User: An aspartate sits among the hydrophobic side chains of the last helix of my target, Vibrio 2-oxo-4-hydroxy-4-carboxy-5-ureidoimidazoline decarboxylase. How does my 86-residue minibinder meet it?

Target: MVFIDLTCDQLQTVCSSAHWQQVMGQKAPFVSREHLIKSATQAFDELSRKDWLEAFAGHPMIGNLESLKKKYAQGAALSEQEQSGTKSASEHELRSLLTLNQDYVERFGFIFIVCATGQSAASMLIELKRRIRRDAQQEFDTATTEQRKISMIRLDNLILETLK

Starting binder: GKSLAEKLIEKLIELAIEMGDEEALEELKEIKENYKNISEEDEARLFAIAFRYINKAKKEGRPNEALIEALKDFYKSRLAKRYSSR

Folding the sequences together gives this model.
């Protein structure tokens, strides 16, 4: 009995690595959530460094203040008064994130990957300051872990979409 | 009020009785005894039963919107817990 059958377009929304998508496509259709999650994990375990870099590149590049405002505005999607309040990201915080994101890419060769459900710009700034000082291999491993978390959330969201 | 887990389990028990699904009824009664502390394994068992009943109702041309909503509410709450807990 088919639990879920994911299209090529749906797989692409979960992870931008072509290799990951190909492995998942060969295993579809999935007969349970357990089968889906185990298949996704196995596909990630097969990825080379090049495949991981391709997966990381599928996230939006933060290259300017406007893009950064869009990314963190959703975490502060409040009324106009609350948007100007204590929880709104300051322009100074966003400019700091922009600078550190650029420094991060220069140091490691990939964008900063974090599973940041509901985190503020201030919290992101703290995390970025910590992670930019790590050893390159250690940081790469952390980025792969964060990508796995992001992809699992996306898979669960696709499951929810089938319950229409 | 009743928790999301209780609401889902009770709806599934009603359907299992109506359909004569004794195997599911036994599983549901077992899970109901621990409804305040549902494991990931029990979550998967609930989802499997609900998904089967939802699909059966769709094939019969009578989508069970109440069961669909109960499952979505439960699953969303479990996703929030799963991805936010340490």
């Amino acid at each position: 009995m088919v639990f879920i059958d994911l299209t090529c377009d749906q797989l692409q929304t979960v992870c931008s690595s072509a290799h990951w998508q190909q492995v998942m496509g060969q295993k579809a259709p999935f007969v349970s959530r357990e089968h889906l999650i185990k298949s996704a994990t196995q596909a990630f375990d097969e990825l080379s460094r090049k495949d991981w870099l391709e997966a990381f590149a599928g996230h939006p590049m933060i290259g300017n203040l406007e893009s950064l405002k869009k990314k963190y505005a959703q975490g502060a999607a409040l009324s106009e008064q609350e948007q100007s309040g204590t929880k709104s990201a300051s322009e100074h915080e966003l400019r700091s994130l922009l600078t550190l994101n650029q420094d991060y890419v220069e140091r490691f060769g990939f964008i900063f990957i974090v599973c940041a459900t509901g985190q503020s710009a201030a919290s992101m700034l703290i995390e970025l300051k910590r992670r930019i000082r790590r050893d390159a291999q250690q940081e790469f491993d952390t980025a792969t872990t964060e990508q796995r978390k992001i992809s699992m959330i996306r898979l669960d969201n696709l499951i929810l979409e089938t319950l229409k | 009020g009743k928790s999301l887990a209780e609401k889902l389990i009770e709806k599934l028990i009603e359907l299992a009785i109506e359909m004569g699904d004794e195997e599911a009824l036994e599983e549901l009664k077992e899970i109901k005894e621990n409804y305040k502390n549902i494991s990931e394994e029990d979550e998967a068992r609930l989802f499997a039963i609900a998904f089967r009943y939802i699909n059966k109702a769709k094939k019969e041309g009578r989508p069970n919107e109440a069961l669909i909503e109960a499952l979505k509410d439960f699953y969303k709450s479990r996703l929030a817990k799963r991805y936010s807990s340490r």

Model: That is target Asp156, contacted by the binder's Tyr75, Leu79, Arg82 and Tyr83 on helix 4. Binder helix 3 covers target Phe3 and Ile159. Every structure and binding outcome here is computed rather than measured.

User: What does Lys58Tyr + Leu79Ile + Arg82His do? Lys58 hydrogen-bonds to the backbone of target Lys164, Leu79 touches target Asp156 and Leu160, and Arg82 forms a salt bridge with that aspartate.

Model: It is predicted to impair binding. No reliable pose emerges, so blaming a lost salt bridge is only an inference.

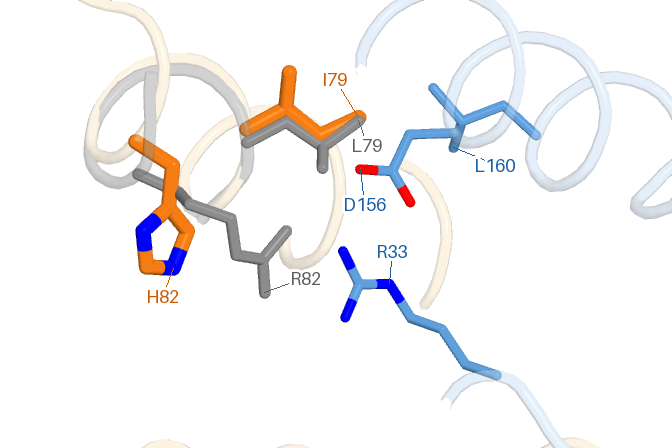
Leu79Ile + Arg82His overlaid on the earlier pose near Arg33, Asp156 and Leu160, with old side chains gray, new ones orange and target residues blue. Only one of the repeated predictions is pictured each time, with dashes for its possible hydrogen bonds; the discussion ignores those that don't recur across predictions.

User: And Lys58Arg + Leu71Ile? Leu71, on helix 4, rests against target Leu163.

Model: The pair is predicted to be neutral, so the start remains the working design. Arg58 bonds to the backbone of target Thr162 instead, while Ile71 keeps target Leu163, joined by binder Phe51. Similar chemistry apparently does similar work.

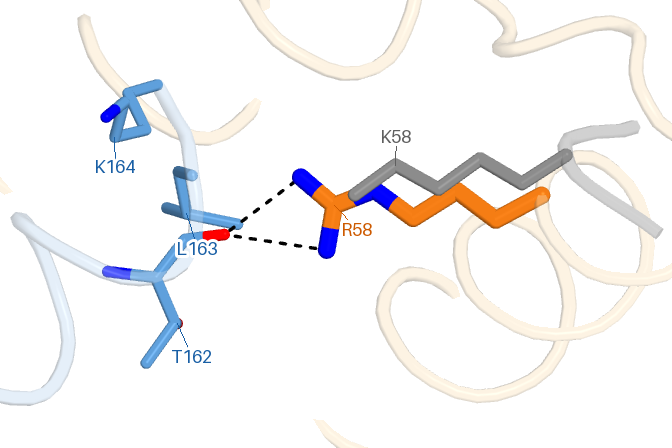
Lys58Arg beside target Thr162, Leu163 and Lys164.

User: What about Lys58Leu + Tyr83Leu? Tyr83 lies against target Met152, Ile153 and Asp156, hydrogen-bonding to the aspartate and the methionine's backbone.

Model: Predicted affinity falls, and the binder's placement is uncertain. Leucine side chains cannot make either old residue's hydrogen bonds, which may be why.

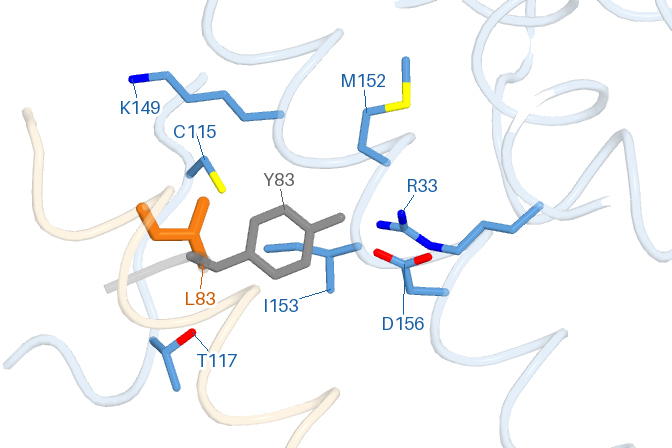
Tyr83Leu with target Met152, Ile153 and Asp156.

User: Lys58Glu + Leu79Thr + Arg82Val revisits the contacts with target Lys164, Leu160 and Asp156. How does it fare?

Model: This mutant is expected to be a weaker binder and has no dependable pose. Removing positive charge and shortening side chains plausibly leaves target Asp156 poorly partnered.

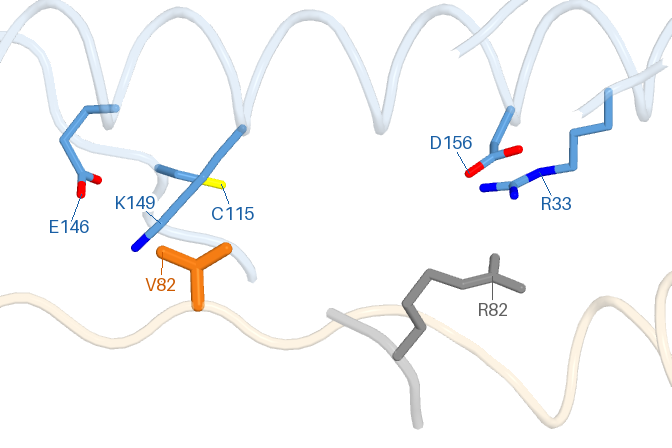
Arg82Val overlaid on the earlier pose, near target Arg33 and Asp156.

User: And Leu71Gly + Tyr75Leu? Leu71 touches target Leu163; Tyr75 hydrogen-bonds to target Arg33 and Asp156 and leans on target Leu160.

Model: They are predicted to destabilize the complex, leaving its geometry unresolved. Glycine removes packing and can loosen a helix, while leucine lacks tyrosine's hydroxyl; either could matter.

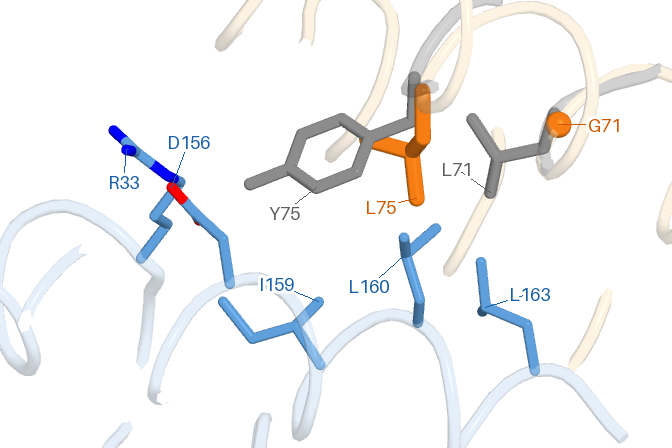
Leu71Gly + Tyr75Leu overlaid on the earlier pose, near target Arg33, Asp156 and Leu163.

User: Phe47, on helix 3, touches target Phe3 and Ile159. What if it changes with both interface tyrosines, in Phe47Trp + Tyr75Arg + Tyr83Asn?

Model: That is predicted to be deleterious. The new contacts are uncertain, though losing both rings around target Asp156 is a plausible cause.

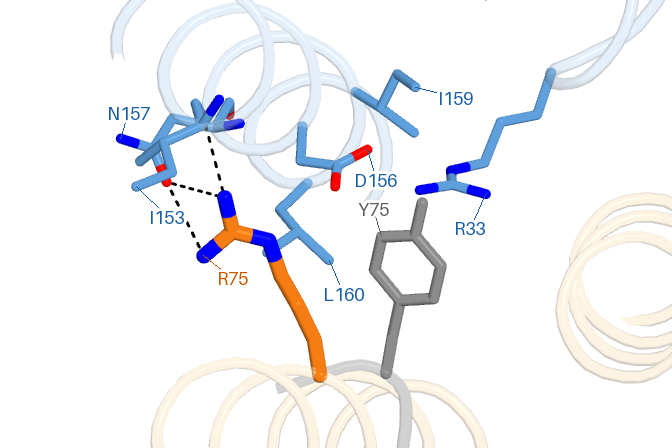
Tyr75Arg with target Arg33, Asp156 and Leu160.

User: How about Glu40Asp + Ile68Lys + Leu79Met? Glu40, on helix 3, has no lasting target contact; on helix 4, Ile68 touches target Leu163, and Leu79 target Asp156 and Leu160.

Model: Predicted affinity rises, and this becomes the working design. Lys68 keeps the packing and takes over binder Lys58's bond to the backbone of target Lys164. Met79 retains leucine's partners, and Asp40 stays unengaged. Lysine's reach or methionine's flexibility may help, but neither is isolated.

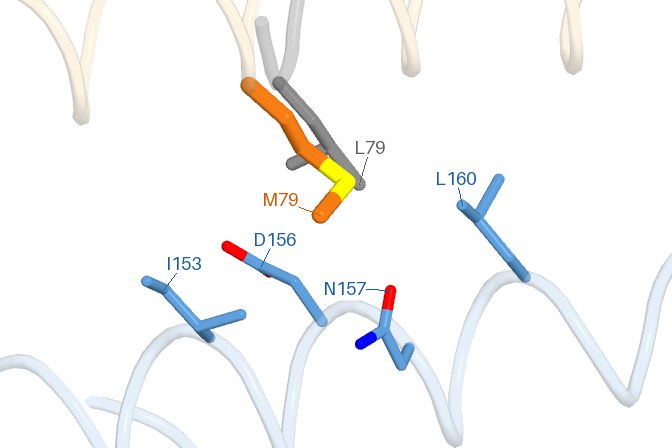
Leu79Met beside target Asp156 and Leu160.

User: What of Phe47Leu + Ala70His? Phe47 meets target Phe3 and Ile159, while Ala70, on helix 4, has no regular target partner.

Model: The pair is predicted to improve binding greatly and is carried forward. Leu47 lies against target Arg33, His70 stays unengaged, and binder Phe51 gains target Leu163. A smaller residue 47 may let helix 3 settle, though the contacts hardly explain so large a gain.

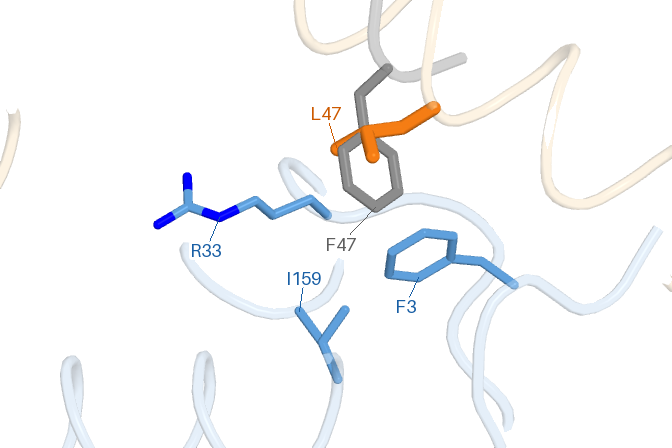
Phe47Leu among target Phe3, Arg33 and Ile159.

User: And Lys68His + Met79Tyr + Tyr83Trp? The old residues line the target from Met152 to Lys164.

Model: Predicted affinity falls sharply against the new working design, with no trustworthy pose. The bulkier rings may crowd the target helix or disrupt hydrogen bonds.

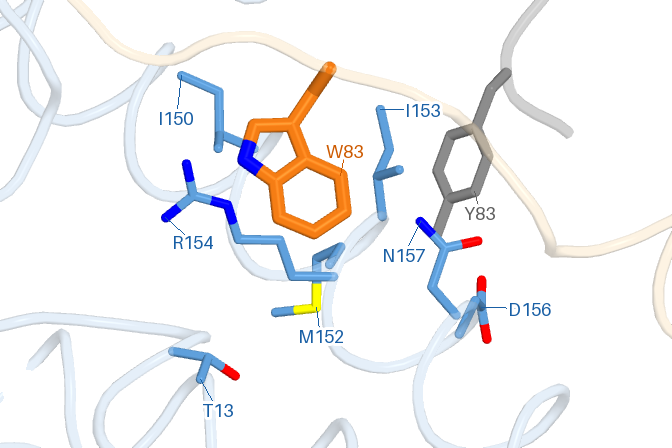
Tyr83Trp overlaid on the earlier pose, near target Met152, Ile153 and Asp156.

User: What does Phe51Trp + Arg82Phe do? Phe51, on helix 3, touches target Phe3 and Leu163; Arg82 pairs with target Asp156 but sits near the like-charged target Arg33.

Model: It is predicted to destabilize the complex severely. Trp51 adds target Ile159, but Phe82 disengages, binder Leu47 loses target Arg33, and binder Tyr83 stops packing against target Asp156. The salt bridge may be worth more than any relief from repulsion.

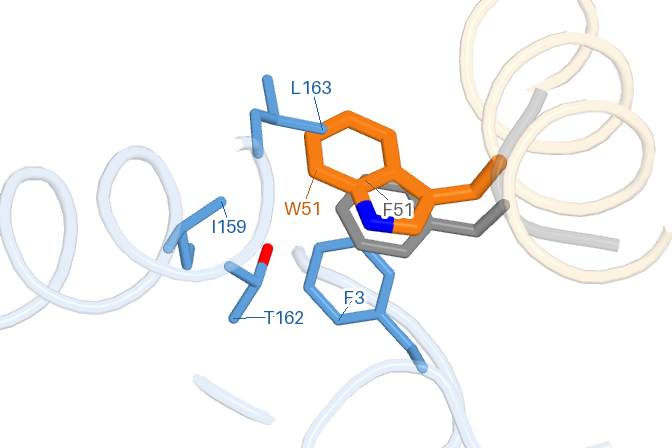
Phe51Trp with target Phe3, Ile159 and Leu163.

User: And Tyr75His + Met79Arg? Both old residues cover target Asp156 and Leu160, and Tyr75 also reaches target Arg33 and Ile159.

Model: A much weaker binder is expected. His75 loses target Arg33 and bonds to the backbone of target Asp156; Arg79 trades target Leu160 for a hydrogen bond to target Asn157. Histidine is probably too short to bridge as tyrosine does.

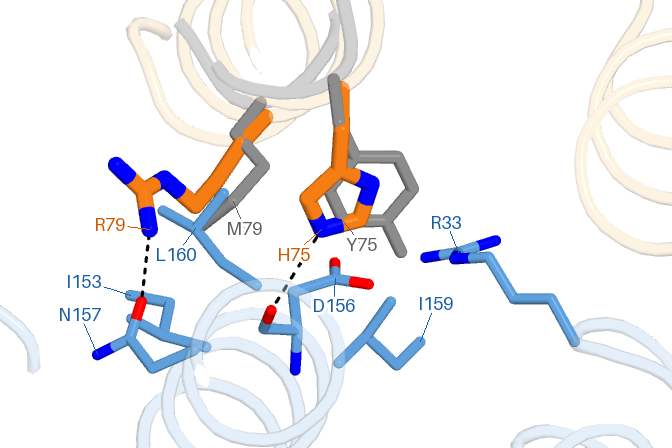
Tyr75His + Met79Arg near target Arg33, Asp156, Asn157 and Leu160.

User: How about Glu43Asp + Phe51Ile + Lys68Asp? Glu43, on helix 3, grazes target Arg33, and the other two share target Leu163.

Model: This is predicted to be strongly deleterious, and no pose is convincing. Isoleucine may cover less hydrophobic surface, and Asp68 cannot donate lysine's hydrogen bond.

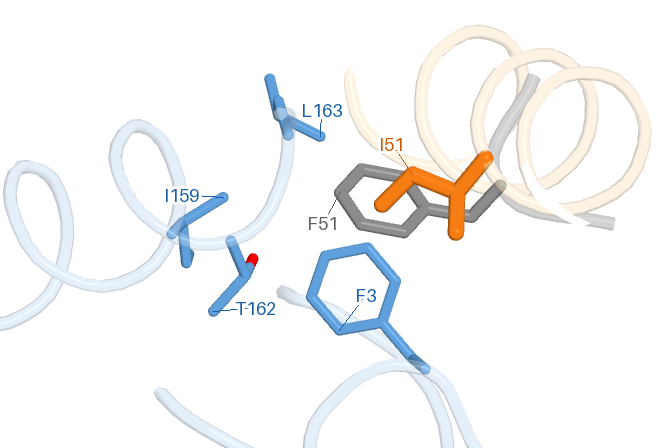
Phe51Ile with target Phe3, Ile159 and Leu163.

User: Lys76 and Met79, on helix 4, both touch target Leu160. What happens with Lys76Gln + Met79Tyr?

Model: It is predicted to impair binding greatly. Gln76 keeps its contact, but Tyr79 moves to target Arg33 and the binder shifts, losing its Arg82 salt bridge and its Tyr83 bond to target Met152. Both Tyr79 mutants fare badly, suggesting the ring fits poorly.

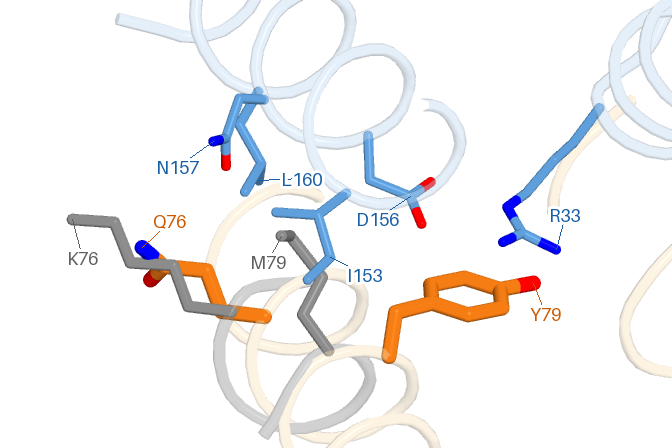
Lys76Gln + Met79Tyr near target Arg33, Asp156 and Leu160.

User: And Leu47Ser + Ile54Leu + Arg82Gly? Leu47 touches target Arg33, Ile54 on helix 3 skims target Leu163, and Arg82 pairs with target Asp156.

Model: Predicted affinity falls. The binder docks differently, with Leu54 against target Leu163, Ser47 brushing target Arg33 and Asp156, and Gly82 just reaching target Lys71. Losing the salt bridge may free helix 4 to move.

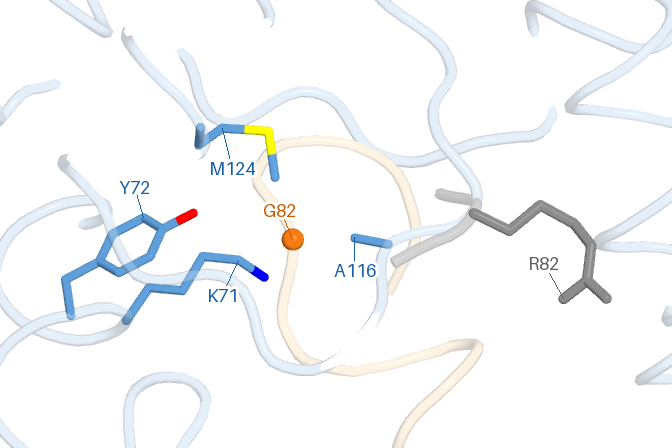
Arg82Gly with the old binder overlaid on the new pose, near target Lys71 and Tyr72.

User: What about Phe51Leu + Tyr75Arg, replacing the rings over target Phe3 and Asp156, respectively?

Model: The mutant is expected to be a far weaker binder and cannot be placed reliably. Both rings are gone, and target Arg33 may repel the new arginine.

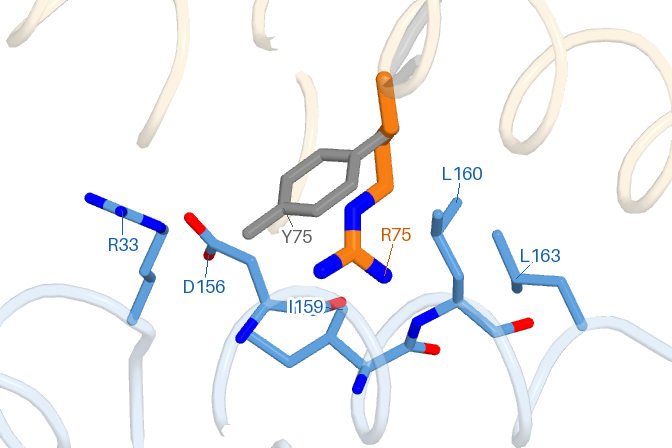
Tyr75Arg overlaid on the earlier pose, near target Arg33, Asp156 and Ile159.

User: And Glu43Asp + Phe51Lys, at the faint contact with target Arg33 and the packing against target Phe3 and Leu163?

Model: Predicted affinity falls steeply. Asp43 is unengaged, while Lys51 keeps both partners and bonds to the backbone of target Phe3. Binder Leu47 swaps target Arg33 for Phe3, and binder Lys72 loses target Leu163. A charge on this hydrophobic patch is probably costly.

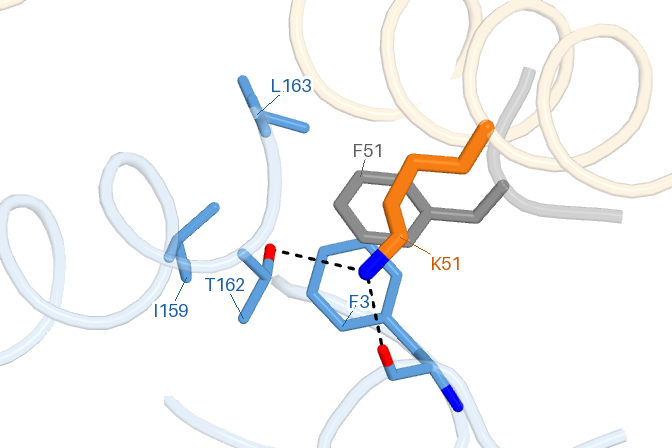
Phe51Lys beside target Phe3, Ile159 and Leu163.

User: What does Ile54Val + Asn55Ala do? These helix 3 residues only graze target Leu163 and Val2, respectively.

Model: It is predicted to stabilize the complex and becomes the working design. Val54 still grazes target Leu163, Ala55 has no steady partner, and binder Leu47 loses target Arg33. The contacts do not explain the gain; alanine's preference for helices might contribute.

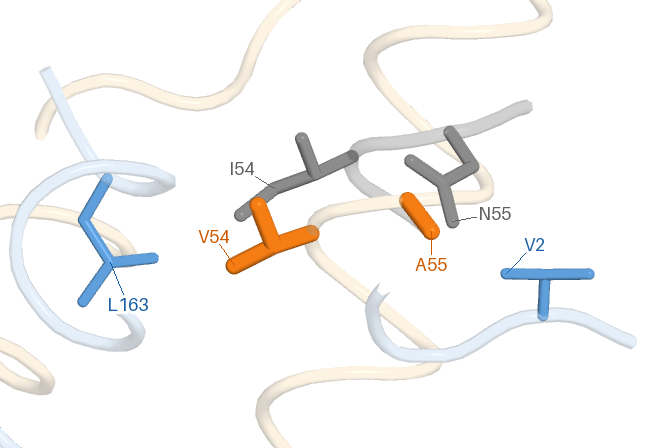
Ile54Val + Asn55Ala near target Val2 and Leu163.

User: And Lys68Tyr + Arg82Lys + Tyr83Val? Lys68 bonds to the backbone of target Lys164, and the other two hold target Asp156.

Model: This is predicted to be deleterious. The binder sits differently: Tyr68 bonds to the backbone of target Leu160 and packs along the target's tail, while Lys82 and Val83 merely brush target Ala116. The new contacts apparently cannot replace those with the aspartate.

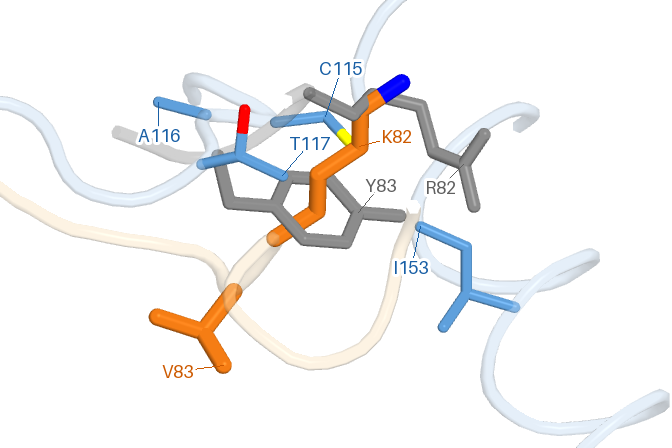
Arg82Lys + Tyr83Val with the old binder overlaid on the new pose, near target Ala116 and Ile153.

User: Which design is best overall?

Model: The one carrying Glu40Asp + Phe47Leu + Ile54Val + Asn55Ala + Ile68Lys + Ala70His + Leu79Met, expected to be a far stronger binder than the start, with a confidently modelled interface.

Its sequence: GKSLAEKLIEKLIELAIEMGDEEALEELKEIKENYKNISDEDEARLLAIAFRYVAKAKKEGRPNEALKEHLKDFYKSRMAKRYSSR

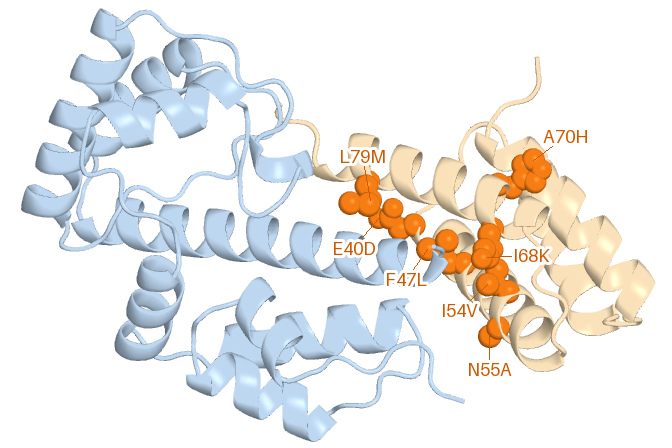
The final complex, with the target pale blue, the binder pale orange and side chains that differ from the start as orange spheres.

User: What does this target want from a binder?

Model: The predictions favor surrounding target Asp156 with the binder's Tyr75 and Tyr83, which both pack and hydrogen-bond, and Arg82, which supplies a salt bridge. They favor binder Phe51 over target Phe3, Ile159 and Leu163, and the aliphatic parts of binder Leu71, Lys72 and Lys76 along target Leu160 and Leu163. The preferred binder also has flexible Met79, a Lys68 that reaches the target's terminal backbone, and smaller side chains than the start at 47, 54 and 55.

They disfavor mutants that replace Tyr75, Arg82 or Tyr83, put tyrosine at 79, or exchange Phe51 for an aliphatic, charged or larger residue. Because substitutions always come in groups here, each single-position preference remains an inference.